The target is the human adapter protein SH3BGRL.

Target sequence: VIRVYIASSSGSTAIKKKQQDVLGFLEANKIGFEEKDIAANEENRKWMRENVPENSRPATGYPLPPQIFNESQYRGDYDAFFEARENNAVYAFLGLTAPPGSKEAEVQAKQQA

Starting antibody Fv, numbered sequentially along each chain: VH: EVQLVESGAEVKKPGSSVKVSCKASGGTFNTYAISWVRQAPGQGPEWMGGIIPILGIAKYAPKFQGRVTITADDFAGTVYMELSSLRSEDTAMYYCARDEYWGSGMDVWGKGTTVTVSS VL: QSVLTQPPSVSAAPGQKVTISCSGSSSNIGNNYVSWYQQLPGTAPKLLIYDNNKRPSGIPDRFSGSKSGTSATLGITGLQTGDEANYYCGTWDSSLSAGVVFGGGTKLTVL

Modelled complex:
Amino acid sequence: VIRVYIASSSGSTAIKKKQQDVLGFLEANKIGFEEKDIAANEENRKWMRENVPENSRPATGYPLPPQIFNESQYRGDYDAFFEARENNAVYAFLGLTAPPGSKEAEVQAKQQA
Amino acid sequence: EVQLVESGAEVKKPGSSVKVSCKASGGTFNTYAISWVRQAPGQGPEWMGGIIPILGIAKYAPKFQGRVTITADDFAGTVYMELSSLRSEDTAMYYCARDEYWGSGMDVWGKGTTVTVSS
Amino acid sequence: QSVLTQPPSVSAAPGQKVTISCSGSSSNIGNNYVSWYQQLPGTAPKLLIYDNNKRPSGIPDRFSGSKSGTSATLGITGLQTGDEANYYCGTWDSSLSAGVVFGGGTKLTVL
Repeated sequence: VIRVYIASSSGSTAIKKKQQDVLGFLEANKIGFEEKDIAANEENRKWMRENVPENSRPATGYPLPPQIFNESQYRGDYDAFFEARENNAVYAFLGLTAPPGSKEAEVQAKQQA
Repeated sequence: EVQLVESGAEVKKPGSSVKVSCKASGGTFNTYAISWVRQAPGQGPEWMGGIIPILGIAKYAPKFQGRVTITADDFAGTVYMELSSLRSEDTAMYYCARDEYWGSGMDVWGKGTTVTVSS
Repeated sequence: QSVLTQPPSVSAAPGQKVTISCSGSSSNIGNNYVSWYQQLPGTAPKLLIYDNNKRPSGIPDRFSGSKSGTSATLGITGLQTGDEANYYCGTWDSSLSAGVVFGGGTKLTVL
């Protein structure tokens, strides 16, 4: 299952928009996911800090939401999600199979050919 | 190179409130936890609560829940702590401190500011 | 009545080694990162050790930290008269009274 770590209490407009963009995409494409709110549950915040790879952390320490996992496997942050969406590679980014007939499935078939 | 500076010392009467500011300069503060820690004369430090400004996450020690409010102004680089219903046992040195993760290491401390509660 | 228990005082001669213990529980030291602070008279606390055993820049390697089970230890070798201070451990406590907790402190005397 896709897990998206978010902060419901964030005062940052940029973080709010990034979170909404990720969650809205998942909902619009009927991709099952769980929200993990780091503001409501300190164990979620501790887990996110411990499980985002060091090379994906900001130089000043704490990784910022949204952070995207498939089960416990790290998939990336907003920038990685955005890049995947621009390249029609979101399902691959999430570790999921693209739906038959989708633009992403069509692109994948052309690259294999 | 990050510096934290608390606002000036205050003398208050019992039952009143105090609001102390903590201004950051010279580096990153808003992605860290900014904690308020007080220390009464002859005693050890006591955590009151803190905030992670960019996330809007504030936490409070149970002893102070209901009496303390911690807020942040990211543009001003400032965190505020307001303690209400003051009593004589609130007389202490009050510090702000930067912490990457709650309790894992407060690496930058202000010089502290005295709040004295007397009639 | 500190959640984290430290000896109230320790002493040793210059050049010697001392350890300062910090005893807690599974809700604090057992499952959370431990920090150590030095406080010289009239000054704010200063971070010596973070994340159990790491030193910030500028802290000499004669200061060390370790953690085992629900106890943490600060080690100081090559004692100097300038090390005379109060030392505090700190960590997160995830019990019903969740929050950052500090030990009661240990006064180090260098004789």

Nothing here was measured; all structures and outcomes are computed predictions.

## Trial 1: CDR-H1 and CDR-H3

The starting design, our first template, has no reliable placement on the target, so its contacts are unknown. VH N30S + T31S + W102Y trims three side chains. The variant ranks just as poorly and is dropped.

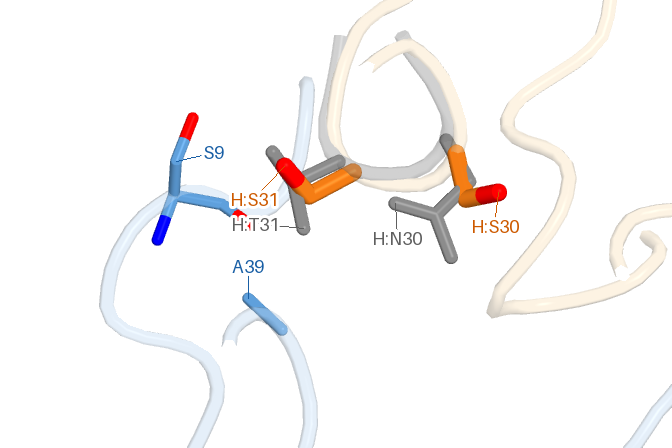
VH N30S + T31S near target S9 and A39, with the old binder overlaid on the new pose (old side chains gray, new orange, target blue). Each close-up shows one of several predicted models, with close polar atoms joined by dashes; the text counts only contacts that most of the models share.

## Trial 2: VH position 33

VH A33V adds a branched side chain to CDR-H1, again with no known contacts to begin with. It is predicted to be neutral: placement stays uncertain, and the template stands.

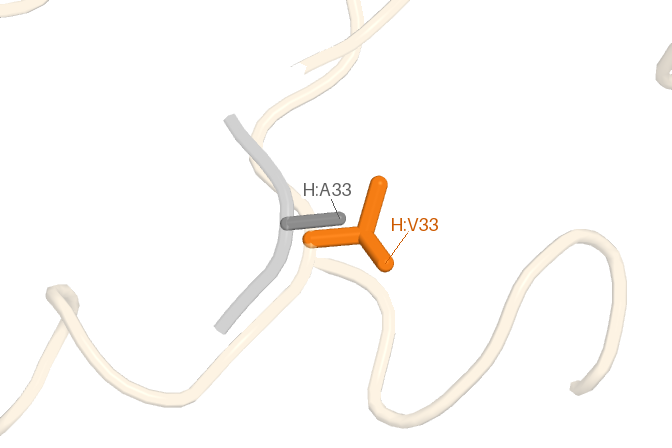
VH A33V, with no target residue near enough to draw.

## Trial 3: An aromatic in CDR-H1

VH N30S + T31Y shortens one side chain and puts a ring beside it. The ranking is no better and the pose remains unresolved, so neither mutation is kept.

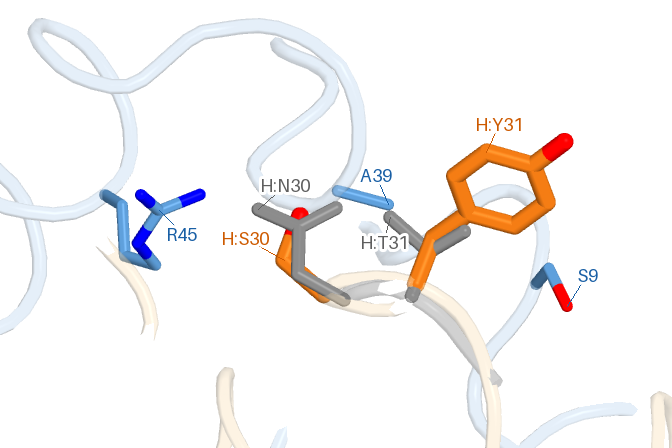
Overlay of VH N30S + T31Y near target S9, A39 and R45.

## Trial 4: A charge in CDR-H3

VH G103D puts a carboxylate where there was no side chain. It comes out ahead in the prediction and becomes the template. The antibody now adopts a defined pose, with VH D103 forming a salt bridge to target R49. That charge pair probably anchors the loop.

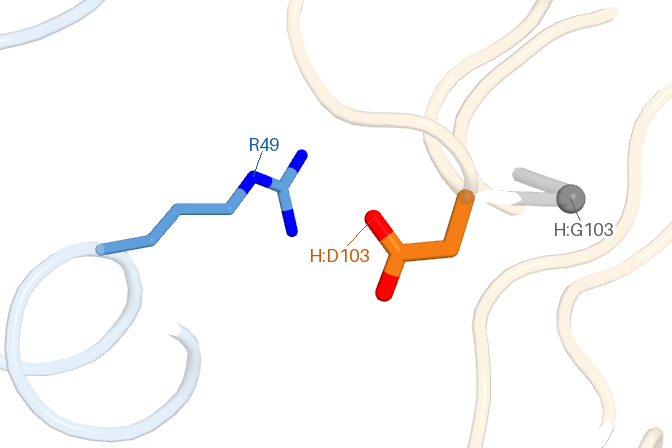
VH G103D beside target R49.

## Trial 5: VH positions 32 and 57

VH Y32L + I57E replaces a tyrosine that hydrogen-bonds to target T60 and the G61 backbone, and an isoleucine resting against target A39. The pair ranks worse and is discarded. The pose becomes uncertain, perhaps because leucine lacks the hydroxyl and glutamate brings charge to a nonpolar contact.

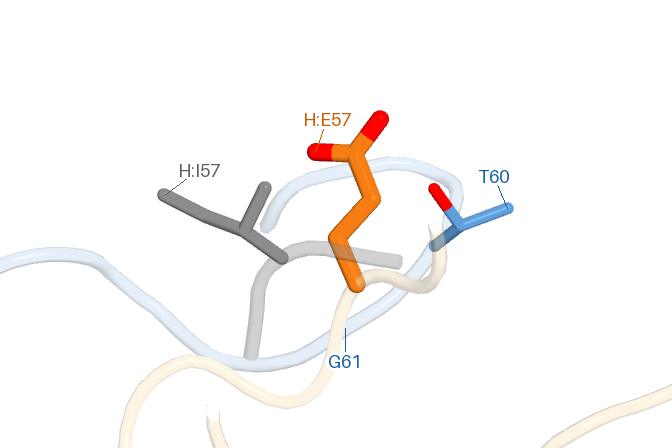
Overlay of VH I57E, with target T60 and G61.

## Trial 6: VH positions 55 and 104

Next is VH L55Y + S104Q. The leucine nestles among target A7, I38, Y62 and P65, while the serine grazes target R49. The result is probably a predicted loss, and the template stays. No dependable pose emerges; tyrosine may be too large for the leucine's pocket, though either mutation could be responsible.

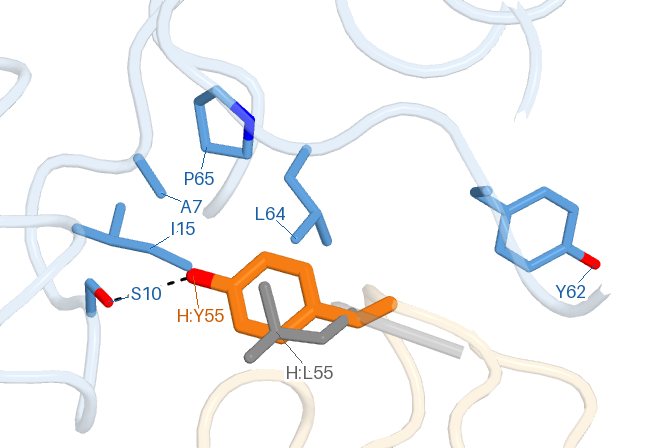
Overlay of VH L55Y among target A7, S10, I15, Y62, L64 and P65.

## Trial 7: Two serines in CDR-H1

VH N30S + T31S changes an asparagine with no lasting contact and a threonine lying against target L64. The modelled interface improves, and both mutations are kept. VH S31 still meets target L64 and adds a hydrogen bond to the target Y62 backbone, a plausible source of the gain. The pair did not help in trial 1, where it came with VH W102Y and without VH D103.

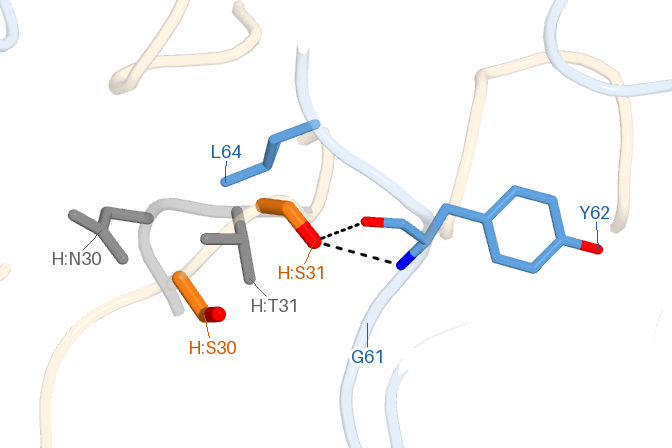
VH N30S + T31S near target G61, Y62 and L64.

## Trial 8: CDR-H3 and CDR-L3

VH D103G + VL S94R replaces the aspartate paired with target R49 and a serine that brushes target K46. The variant falls far behind in the prediction and is dropped. Its pose is unresolved, likely for want of the salt bridge, although the arginine may contribute.

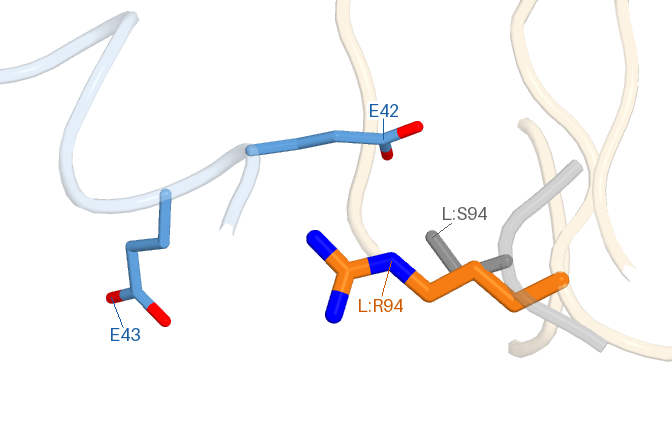
Overlay of VL S94R near target E42 and E43.

## Trial 9: CDR-H3 and CDR-L1

VH D103G + VL N31D changes the same aspartate, along with an asparagine whose backbone hydrogen-bonds to target K46. A large predicted loss leaves the template as it is. Placement is again uncertain, suggesting that an acid at this VL site cannot stand in for VH D103.

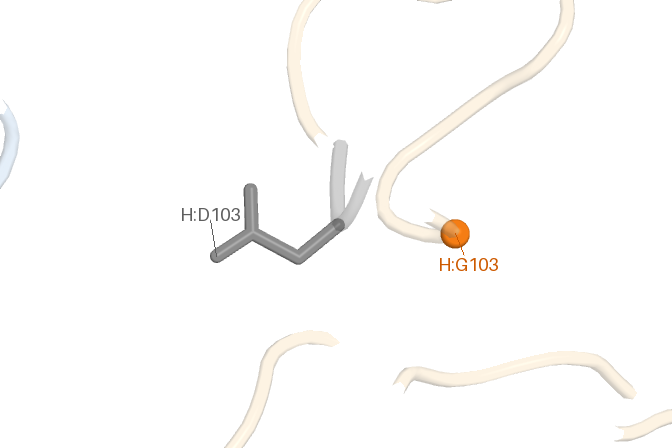
Overlay of VH D103G, with no target residue near enough to draw.

## Trial 10: CDR-H1 and CDR-H2

In VH S31N + G50W + K59N, the serine bonds to the target Y62 backbone, the glycine has no regular partner, and the lysine pairs with target E42. The combination is predicted to be beneficial and becomes the template.

VH N31 now hydrogen-bonds to the backbones of both target T60 and Y62, and VH W50 just reaches target R45. Elsewhere, VH I57, E100 and W102 gain contacts with target R45, G61 and K46, respectively. Together, these seem to outweigh the lost salt bridge to target E42.

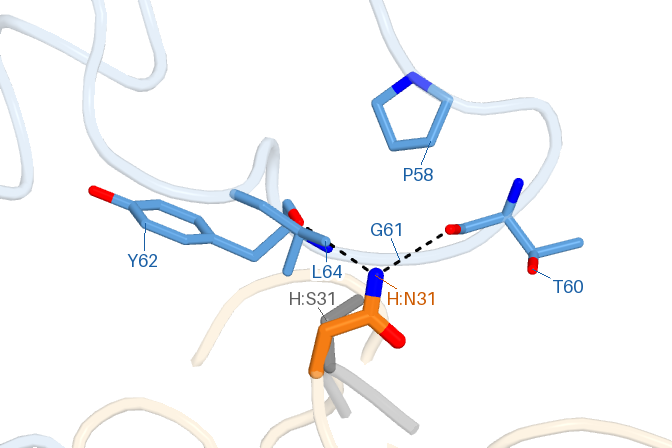
VH S31N near target P58, T60, G61, Y62 and L64.

## Trial 11: VH position 104

VH S104Y swaps the serine skimming target R49 for a bulky ring. It ranks far worse and is not kept. The tyrosine hydrogen-bonds to target E42, but VH N31 loses bonds to target T60 and Y62, and VH L55 loses touch with target Y62. Accommodating the ring may shift the whole antibody.

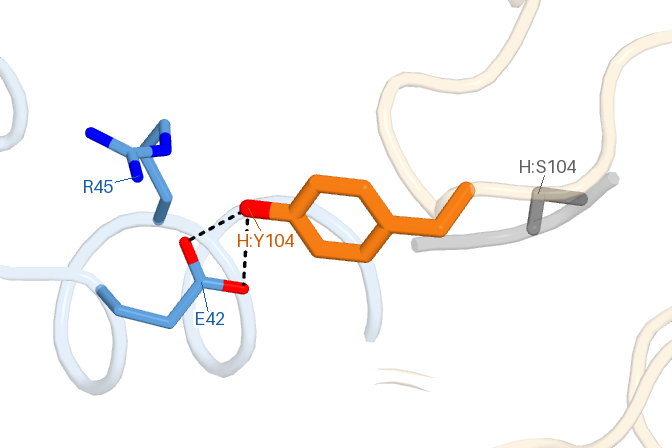
Overlay of VH S104Y near target E42 and R45.

## Trial 12: Three glutamines and an arginine

This trial combines VH I54Q + E100Q + S104Q with VL W92R. In order, the old side chains touch target I15 and L64, bond to the target G61 backbone, graze target R49, and bond to target E42. The modelled interface deteriorates sharply, and all four are dropped.

VL R92 forms a salt bridge with target E42 but sits near the like-charged target R49, while VH Y101 stops leaning on that arginine. VH Q54 keeps the old contacts but places an amide against nonpolar residues. Repulsion and mismatched polarity could both contribute.

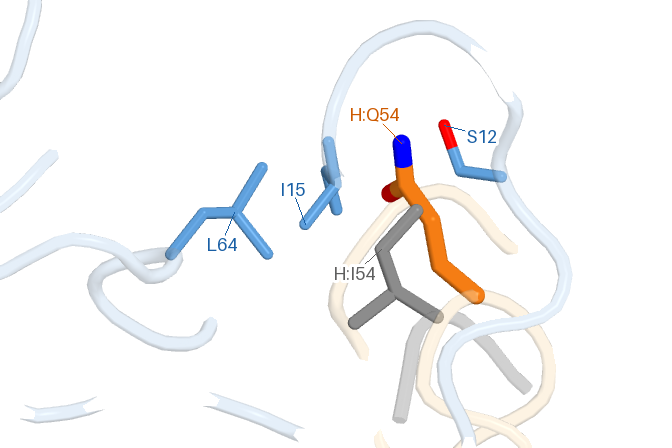
VH I54Q near target S12, I15 and L64.

## Trial 13: Moving the aspartate

VH D103Y + S104D + G105A shifts the acid paired with target R49 onto the neighbouring site, which only skims that arginine, and replaces a glycine with no stable contact. The set is predicted to be strongly deleterious and is discarded. VH D104 takes over the salt bridge, but VH Y103 finds no steady partner and VH W102 trades target R45 and K46 for R57 and G61. Preserving the charge pair is apparently not enough when the loop's other contacts shift.

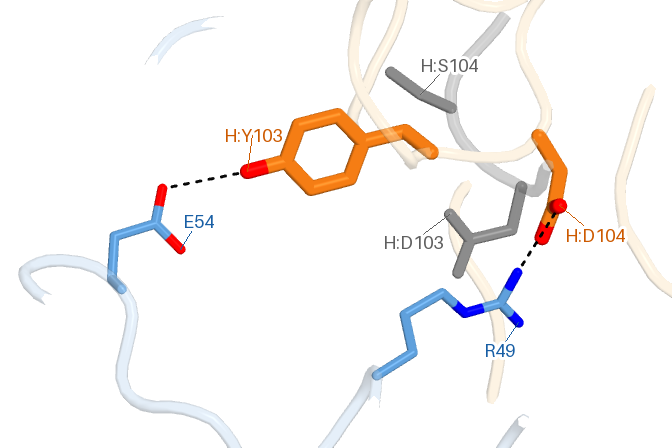
Overlay of VH D103Y + S104D near target R49 and E54.

## Trial 14: VH position 103

VH D103G, on its own, removes the side chain that lies against target R49 and pairs with its charge. The predicted loss is large, so the aspartate stays. Glycine makes no lasting contact, and even VH N31 loses its hold on target G61 and Y62. This isolates the aspartate's importance and suggests that it steadies the pose well beyond its own loop.

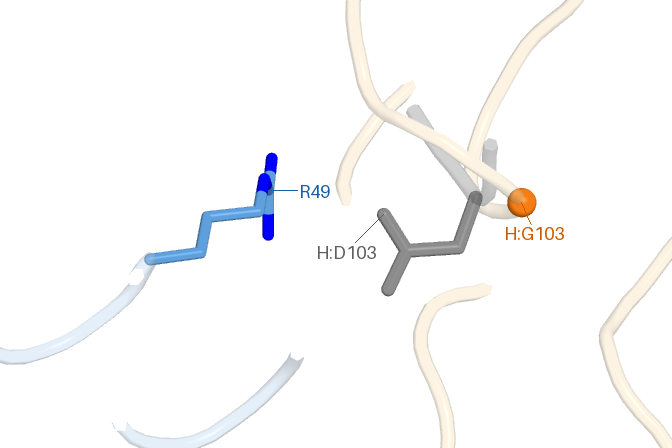
VH D103G beside target R49.

## Trial 15: Mutations in four loops

VH S35H + I52F + N59K comes with VL N32Q + S97R. Of the old residues, only VL N32 has a contact, a faint one with target K46. The variant comes out slightly ahead in the prediction and becomes the template.

VH F52 now rests against target Y62, and VL Q32 lightly touches target E42 and K46. The other three have no steady contacts, so VH K59 does not regain its salt bridge. Aromatic packing may help, but no single mutation can be credited.

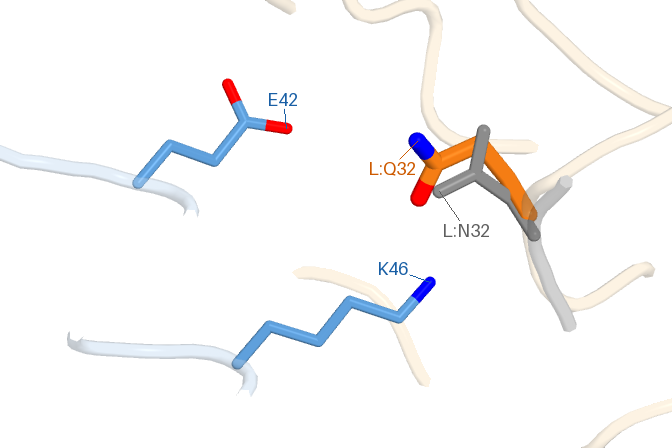
VL N32Q near target E42 and K46.

## Trial 16: Within CDR-L3

In VL S94T + R97S + V100W, the serine brushes target E42, while the other two residues have no consistent partner. The design ranks slightly worse and is set aside. The new side chains add no contacts. VH D103 gains a salt bridge to target K46, but VL N31 loses its bond to that lysine and VH W50 parts from target R45, so the cost may be indirect.

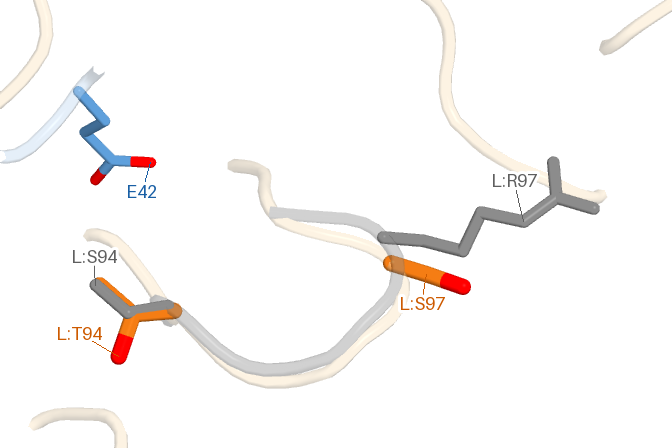
VL S94T + R97S near target E42.

## Trial 17: CDR-L2 and CDR-L3

VL K54E + S94T + R97S repeats two of those mutations and reverses the charge of a lysine with no stable target contact. It comes out behind in the prediction and is dropped. VH W50 again loses target R45, but contacts at the mutated sites are unchanged and do not explain the result.

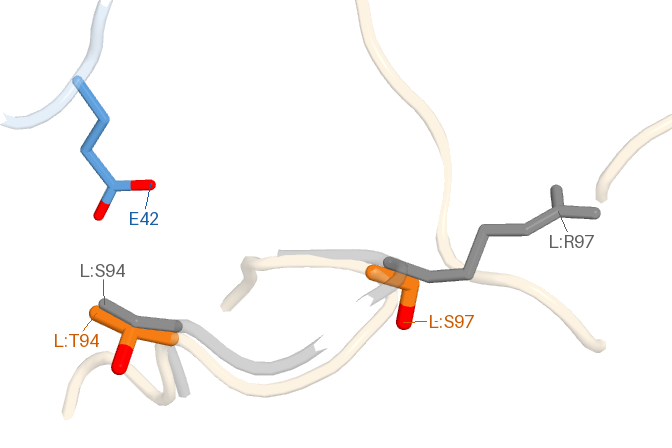
VL S94T + R97S beside target E42.

## What the target wants

The best design is the template from trial 15, which ranks far better than the start and has a moderately confident predicted interface. It carries VH N30S + T31N + S35H + G50W + I52F + G103D and VL N32Q + S97R.

Final sequence: VH: EVQLVESGAEVKKPGSSVKVSCKASGGTFSNYAIHWVRQAPGQGPEWMGWIFPILGIAKYAPKFQGRVTITADDFAGTVYMELSSLRSEDTAMYYCARDEYWDSGMDVWGKGTTVTVSS VL: QSVLTQPPSVSAAPGQKVTISCSGSSSNIGNQYVSWYQQLPGTAPKLLIYDNNKRPSGIPDRFSGSKSGTSATLGITGLQTGDEANYYCGTWDSSLRAGVVFGGGTKLTVL

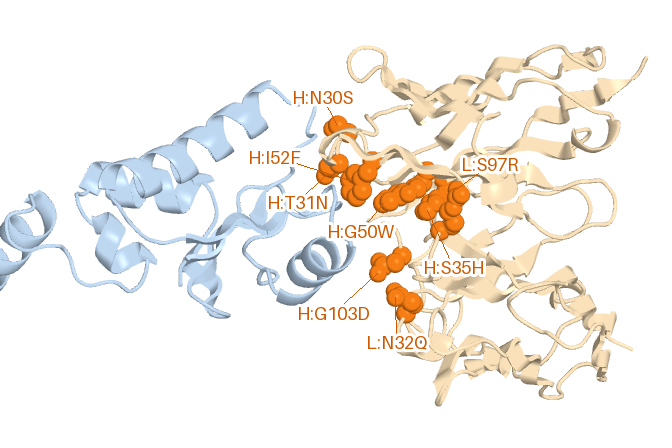
The final complex, with the target pale blue, the binder pale orange and side chains that differ from the start as orange spheres.

Above all, the predictions favor an aspartate at VH 103 facing target R49. VL D51 also pairs with that arginine, while the aromatic VH Y101, VH W102 and VL Y33 surround it. Nearby, VL W92 hydrogen-bonds to target E42.

The target's T60–Y62 loop suits hydrogen-bonding partners, here VH N31, Y32 and E100. Its nonpolar surface suits a hydrophobic CDR-H2: VH F52 meets target Y62, VH I54 covers target I15 and L64, VH L55 sits among target A7, I38, Y62 and P65, and VH I57 rests on target A39.

The predictions argue against removing or moving the VH 103 acid, and against bulk at VH 104. With less certainty, since these mutations came in groups, they also disfavor polar residues at VH 54 and 57, a ring at VH 55, and a positive charge at VL 92, close to target R49.